Scientist: A cysteine sits in a loop at the binding site on our target, the ferric uptake regulation protein from Aeromonadales. The binder is a nanobody, numbered sequentially along its chain.

Target: MLQRRNSKQRNVIREYLCGRIDHPTAEKLYKEIRLEHPKMSLGTVYRNLMFLTDIGEIQALDVGDGITHFDPNPMPHAHFYCKKCKRVFDVFMDDYEKIQNIFANNVQGKVESCAVSLTGSCKECSENN

Starting nanobody: QVQLQESGGGLVQAGGSLRLSCAASGQTSNLYVMGWFRQAPGKEREFVALIFLGNGYAYYADSVQGRFTISRDNAETTVYLQMNSLKPEDTAVYYCAAVSADSGRSRRGFDYWGQGTQVTVSS

Backbone model:
């Protein structure tokens, strides 16, 4: 019973997250999920997001706004945070692995992960000053 | 505005293979995700597969994992669904769908949908 309920809640969270490109916070997902799943708590949403992160199915992001964002695409890539509109954008590039290796080669130790986050103003916000 | 056109559907024997194509046209420069859904008669539309156009990461429904492969053509905004080891349960109308950054993604779901292509798997 408890195992089956946990699997159902986790699958709901997967469904609400998969294909997203807006990098939602747990609170944003929770507000959307509870409209159709009113018994879903924020704690349950967050716990399952962290579980999915821990098993490598999704990733948790620190983009510099002090709030954890979640990306359903677990493959390494960079992110850009717009300080004006507060949106998080994916930054895809062919040479991302080479950049990570340059940093790793300058570390005395074993590098287990590398994340690149950029912060600034997006094209729309820069054009609208 | 983006228009999606599916092709490649048809009739195939169980155990066989079929390759679907979806060509995107119009304002395609900001498409981030493309994917496939399907709807069997009397059932709700269900997710099949998606691909992130930026880095090629693909995600599949459990029911098709290991049998279907989604891929893309980088020169054209076209995605493919290679369907192997087909079963009668795979019989459905298959829809191409896409997500654009221009949609202002504040909600769950795909923004653009094709008209569908029929896949029929006979026993």
């Amino acid at each position: 019973m408890l195992q089956r309920r946990n699997s159902k809640q986790r699958n709901v969270i997967r469904e609400y997250l998969c294909g997203r490109i807006d990098h939602p916070t747990a609170e944003k997902l929770y507000k959307e999920i509870r409209l159709e799943h009113p018994k879903m708590s924020l704690g349950t949403v967050y716990r399952n997001l962290m579980f999915l992160t821990d098993i490598g199915e999704i990733q948790a992001l620190d983009v510099g706004d002090g709030i954890t964002h979640f990306d359903p695409n677990p493959m390494p890539h960079a992110h850009f945070y717009c300080k004006k509109c507060k949106r998080v954008f994916d930054v895809f590039m062919d040479d991302y692995e080479k950049i990570q290796n340059i940093f790793a080669n300058n570390v005395q130790g074993k590098v287990e992960s590398c994340a690149v986050s950029l912060t600034g103003s997006c094209k729309e916000c820069s054009e609208n000053n | 505005q983006v228009q999606l056109q599916e092709s490649g559907g048809g009739l195939v024997q169980a155990g066989g293979s079929l390759r679907l194509s979806c060509a995107a046209s119009g304002q395609t420069s900001n498409l981030y995700v493309m994917g496939w859904f399907r709807q069997a008669p009397g059932k709700e539309r269900e997710f099949v597969a998606l691909i992130f156009l930026g880095n090629g990461y693909a995600y599949y429904a459990d029911s098709v994992q290991g049998r279907f492969t989604i891929s893309r053509d980088n020169a054209e905004t076209t995605v493919y669904l290679q369907m192997n080891s087909l079963k009668p349960e795979d019989t459905a109308v298959y829809y191409c769908a896409a997500v654009s950054a221009d949609s202002g993604r504040s909600r769950r779901g795909f923004d653009y949908w094709g008209q569908g292509t029929q896949v029929t798997v006979s026993s």

Colleague: That cysteine is the target's C18, which the nanobody's Y59 initially rests against. All structures here are modelled, so every effect on binding is a prediction, not a measurement.

Scientist: What happens with F52→W in CDR2, plus R105→K and S106→G in CDR3?

Colleague: Predicted affinity is much higher, and all three carry forward. The pose shifts, and where F52 met only target N73, W52 also reaches G19 and P72. Neither CDR3 position holds a steady contact afterwards. The larger ring plausibly bridges two target loops, though the mutations aren't separated.

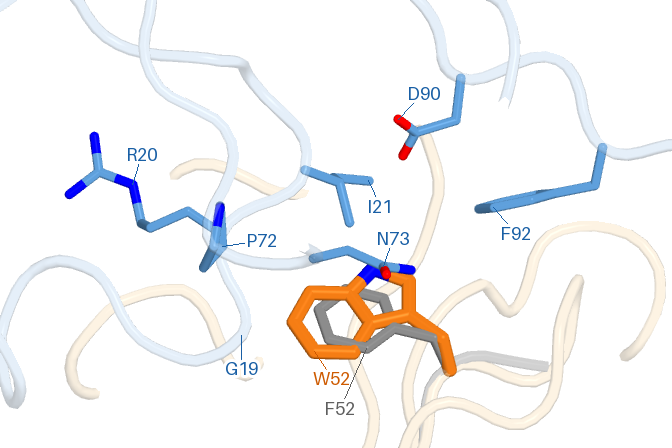
F52→W near target G19, P72 and N73, with the old side chain gray, the new one orange and target residues blue. In every panel, a dashed line is a polar contact in that particular model; the discussion ignores those that don't recur across predictions.

Scientist: And G54→I with Y57→L, both in CDR2?

Colleague: That design is far less likely to bind, by the model, and has no reliable pose. Y57 had covered target N73, P74 and M75, while G54 grazed F92. Leucine may cover too little, or isoleucine may strain the loop.

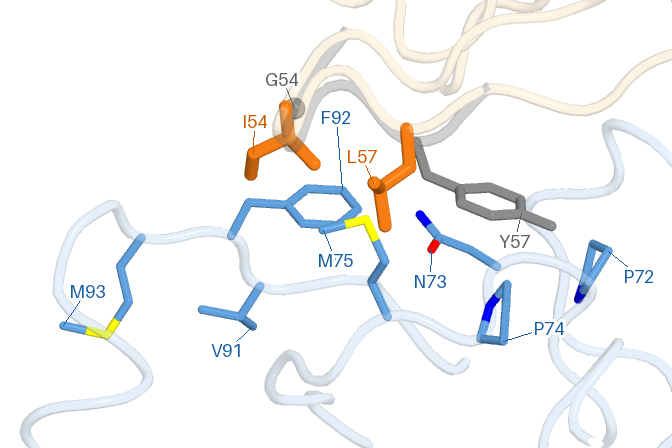
G54→I and Y57→L laid onto the earlier pose, near target N73, P74, M75 and F92.

Scientist: What about W52→T alone?

Colleague: It is predicted to bind much worse. No convincing complex forms, presumably because threonine is too small to span target G19, P72 and N73 as the tryptophan does.

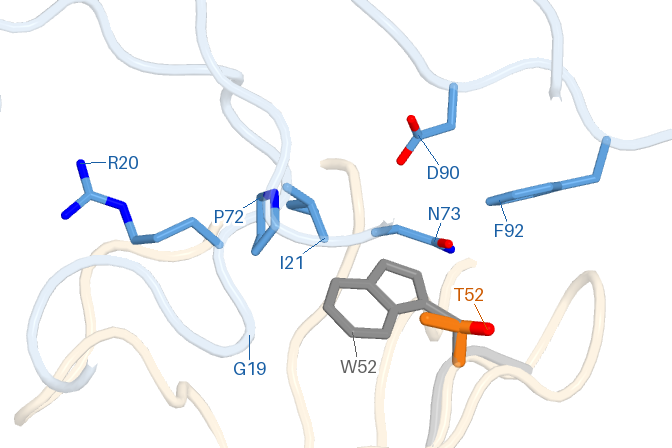
W52→T laid onto the earlier pose, near target G19, P72 and N73.

Scientist: How does N55→L in CDR2 fare?

Colleague: The modelled interaction gets far weaker, and the placement becomes uncertain. N55 hydrogen-bonds to target N73 and lies against F92. Leucine is similar in size but cannot make that bond, which suggests the polar group matters.

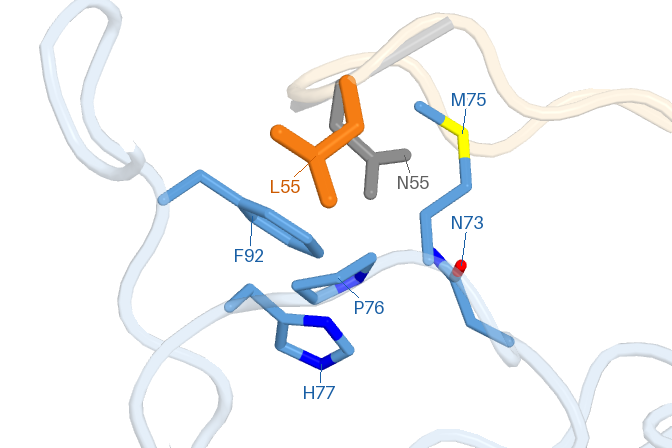
N55→L laid onto the earlier pose, near target N73, M75 and F92.

Scientist: Take Y59→M in CDR2, with S103→E and R108→H in CDR3.

Colleague: Predicted affinity is much lower. H108 still meets target Y16 but loses arginine's salt bridge to E15. M59 leaves target C18 to the framework's F47 and only brushes P72, while E103 skims R87. Losing the ring or the charge could be responsible.

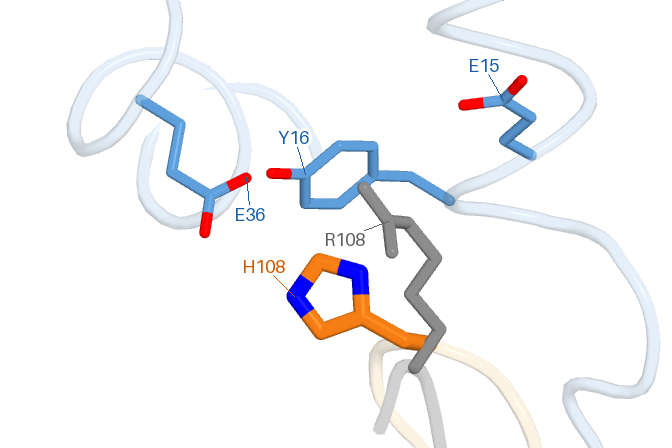
R108→H near target E15, Y16 and E36.

Scientist: What does V33→T in CDR1 do?

Colleague: By the model, binding is far less likely, with no dependable pose. V33 only lightly touched target G19 and I21. Threonine has nearly the same shape, so its hydroxyl may be unwelcome in a nonpolar spot.

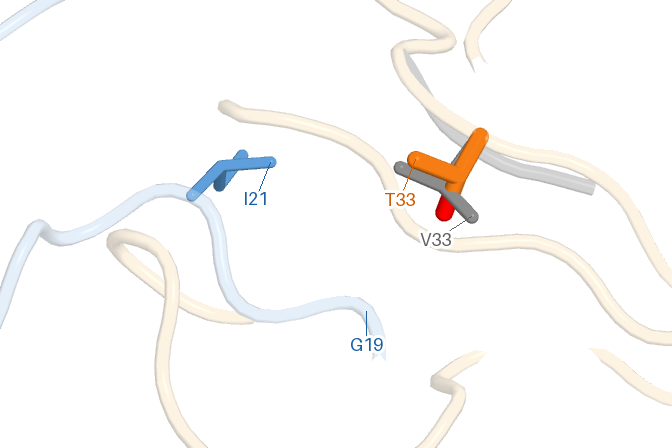
V33→T near target G19 and I21.

Scientist: Suppose CDR2 takes L50→E, N55→R and Y59→W.

Colleague: That is predicted to bind far worse, and the model cannot place it confidently. L50 and Y59 had rested on target C18, and N55 had bonded to N73. New charges and bulk may disrupt either patch.

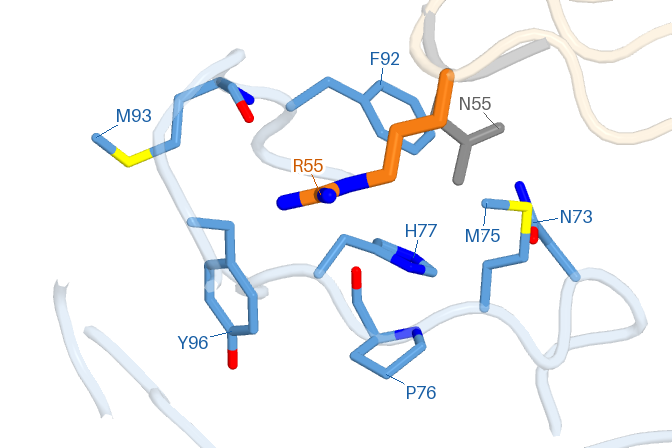
N55→R laid onto the earlier pose, near target N73, H77 and F92.

Scientist: And G109→A in CDR3?

Colleague: The modelled interaction gets stronger, making this the best design so far. Glycine had no steady contact, whereas alanine's methyl meets target G19 and R20, probably filling a small gap. F47 replaces L50 and Y59 against target C18, and Y59 now hydrogen-bonds to target E57.

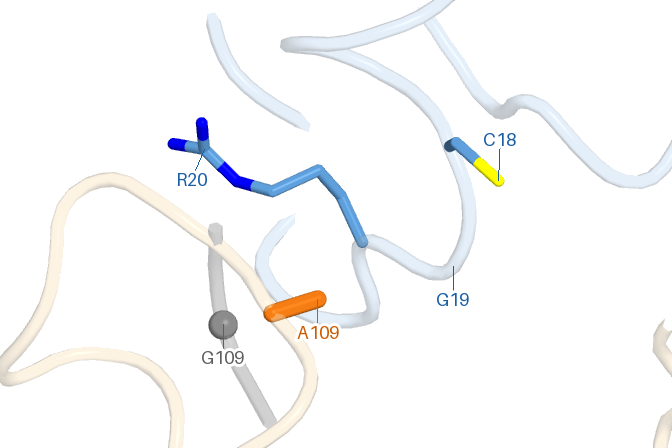
G109→A near target C18, G19 and R20.

Scientist: What comes of V33→I with S103→G?

Colleague: Predicted affinity is higher, and both are kept. I33 settles against target G19, while G103 grazes I21. Next door, the binder's G104 gains backbone hydrogen bonds with target I21 and D22. W52 trades target P72 for F92, and R108 loses its salt bridge. Fuller nonpolar packing or a more pliable CDR3 could explain the gain.

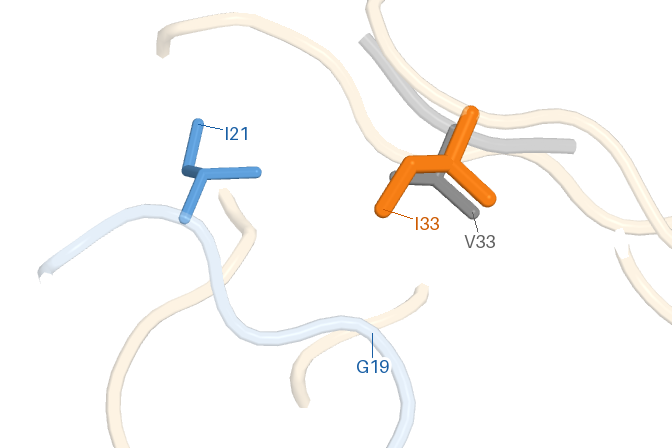
V33→I near target G19 and I21.

Scientist: How about Y59→W, G103→H and G106→S?

Colleague: This design is predicted to bind much worse than the best design so far. W59 moves to target R14 and P72, abandoning tyrosine's bond to E57. H103 finds no steady partner, and S106 lacks glycine's backbone bond to target R20. Those lost bonds may be the cost.

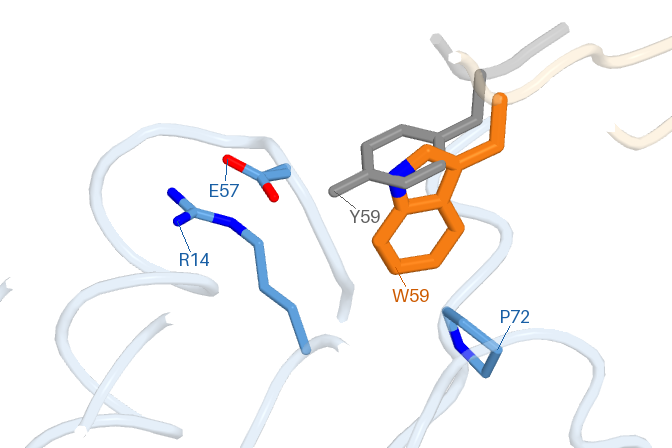
Y59→W near target R14, E57 and P72.

Scientist: And Y59→N with G104→Y and G106→F in CDR3?

Colleague: The modelled interaction becomes much weaker. Y104 reaches target I21, D22 and R87 and bonds to the backbone of D22 and V88, but glycine's backbone-to-backbone pairing disappears. N59 and F106 lose their target contacts. The new ring apparently cannot make up for all that.

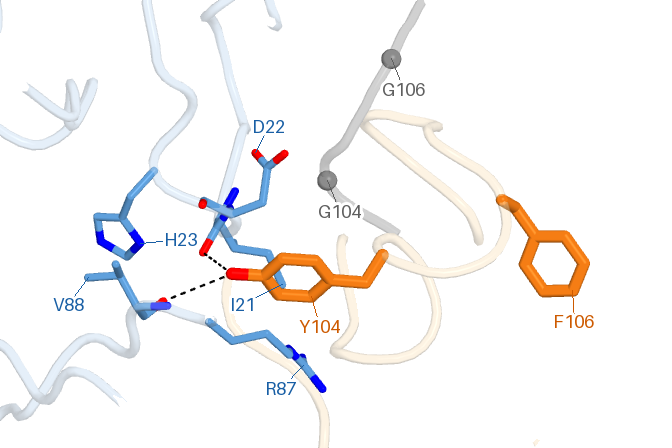
G104→Y and G106→F near target I21, D22, R87 and V88, with the old binder laid onto the new pose.

Scientist: What of Y57→L and Y59→F, with V99→T in CDR3?

Colleague: Binding is much less likely, by the model, and no clear pose emerges. Y57's ring leaves the target's N73 to M75 stretch, F59 lacks the hydroxyl for target E57, and T99 adds polarity where valine met target G19 and I21. Any of these could hurt.

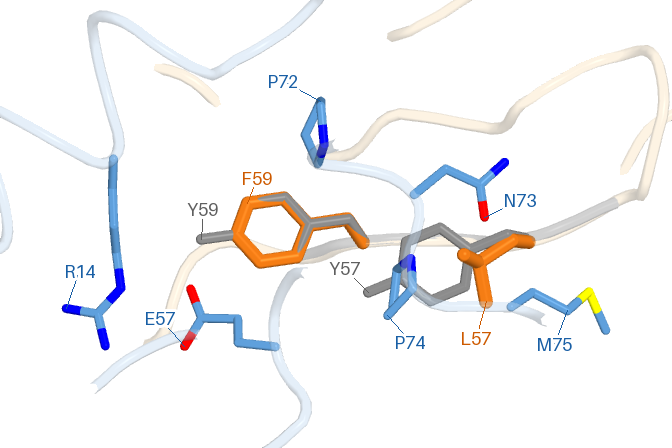
Y57→L and Y59→F laid onto the earlier pose, near target E57, N73, P74 and M75.

Scientist: Consider W52→K and Y59→H, with R107→N in CDR3.

Colleague: Predicted affinity is far lower, without a trustworthy pose. W52 had spanned target I21, N73 and F92, Y59 had bonded to E57, and R107 had lain on Y16 while pairing with E36. Lysine offers no broad ring and asparagine no charge, so several supports probably go at once.

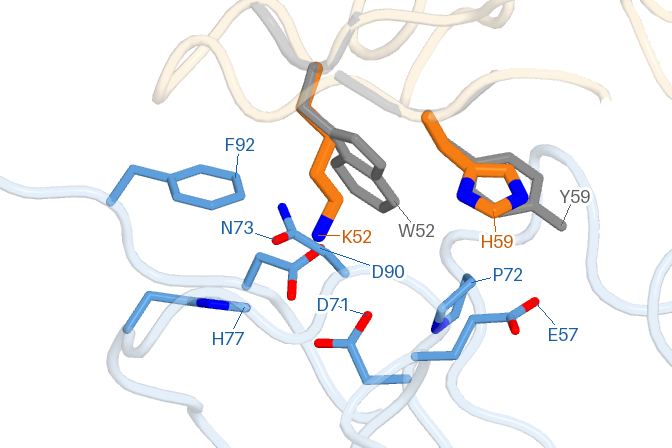
W52→K and Y59→H laid onto the earlier pose, near target E57, N73 and F92.

Scientist: What about Y32→D in CDR1 with G106→Y?

Colleague: The pair is predicted to bind far worse. D32 still meets target I21, though a carboxylate likely suits that hydrophobic residue poorly. Y106 loses the backbone bond to target R20 and only skims E32, and Y59 lets go of target E57.

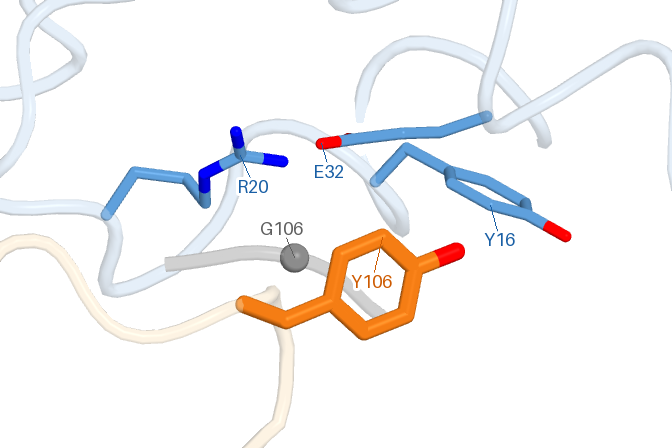
G106→Y near target Y16, R20 and E32.

Scientist: And N55→E, G104→R and R107→Y?

Colleague: The modelled interaction gets far weaker. E55 keeps the bond to target N73, so that bond alone is not enough. R104 loses the backbone pairing with target I21 and D22, while Y107 stays on Y16 but cannot form a salt bridge with E36. The CDR3 losses are plausible causes.

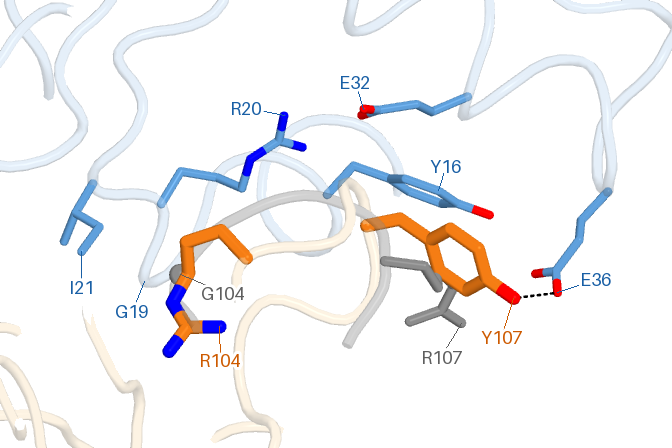
G104→R and R107→Y near target Y16, I21 and E36.

Scientist: What happens with G54→M, G104→K and G106→Y?

Colleague: By the model, it is much less likely to bind, despite new contacts. M54 leans on target F92, and Y106 keeps the R20 bond and adds one to R87. K104 swaps backbone pairing for a salt bridge to target E124, but sits near the like-charged R87. That repulsion, the lost pairing and Y59's lost bond to target E57 may outweigh the additions.

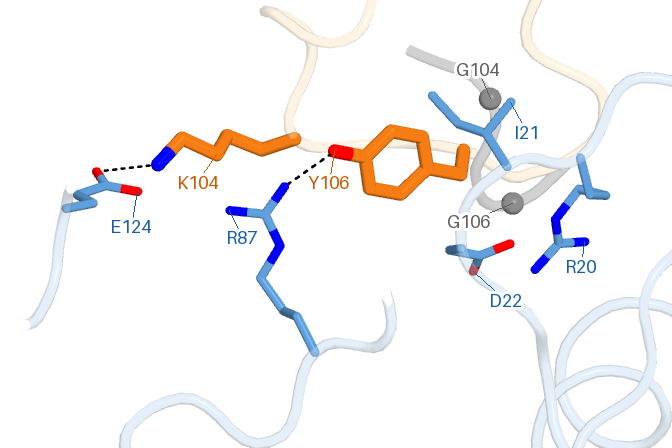
G104→K and G106→Y near target R20, D22, R87 and E124, with the old binder laid onto the new pose.

Scientist: And L50→R alone?

Colleague: Predicted affinity is much lower, and the pose is unresolved. L50 only brushes target C18 and G19, so lost contacts explain little. A long, charged side chain may simply not fit there.

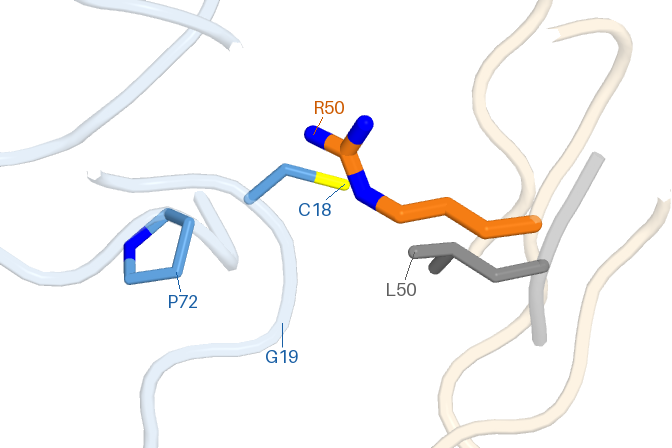
L50→R near target C18, G19 and P72.

Scientist: So which design is best overall?

Colleague: The one carrying V33→I, F52→W, S103→G, R105→K, S106→G and G109→A. It is predicted to bind far better than the start, with a confidently modelled interface.

Its sequence: QVQLQESGGGLVQAGGSLRLSCAASGQTSNLYIMGWFRQAPGKEREFVALIWLGNGYAYYADSVQGRFTISRDNAETTVYLQMNSLKPEDTAVYYCAAVSADGGKGRRAFDYWGQGTQVTVSS

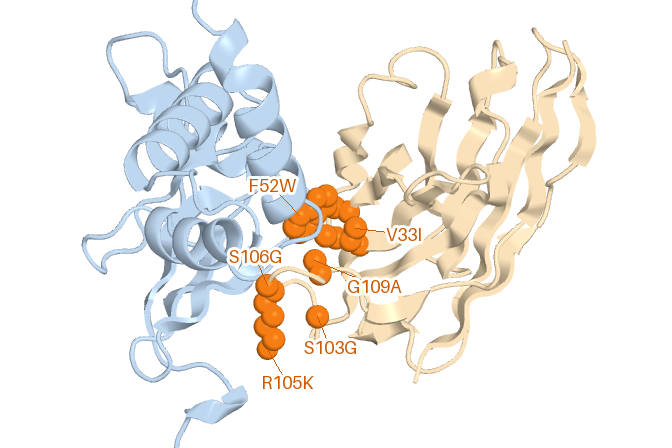
The whole final complex, with the target pale blue, the binder pale orange and side chains that differ from the start as orange spheres.

Scientist: What does this target want from a binder?

Colleague: The predictions favor nonpolar cover over target C18, G19 and I21, supplied by the binder's Y32, I33, F47, V99, A109 and F110. Around target N73 and F92, they favor aromatic W52 and Y57 beside a small polar N55. Binder Y59 offers a hydroxyl to target E57, R107 a positive charge to E36, and glycines at 104 and 106 bring the backbone against target R20 to D22.

They disfavor threonine at binder positions 33 and 52, arginine at 50 and leucine at 55. Replacing Y57, Y59 or R107, or enlarging those glycines, also looks risky, though that evidence comes only from combined mutations.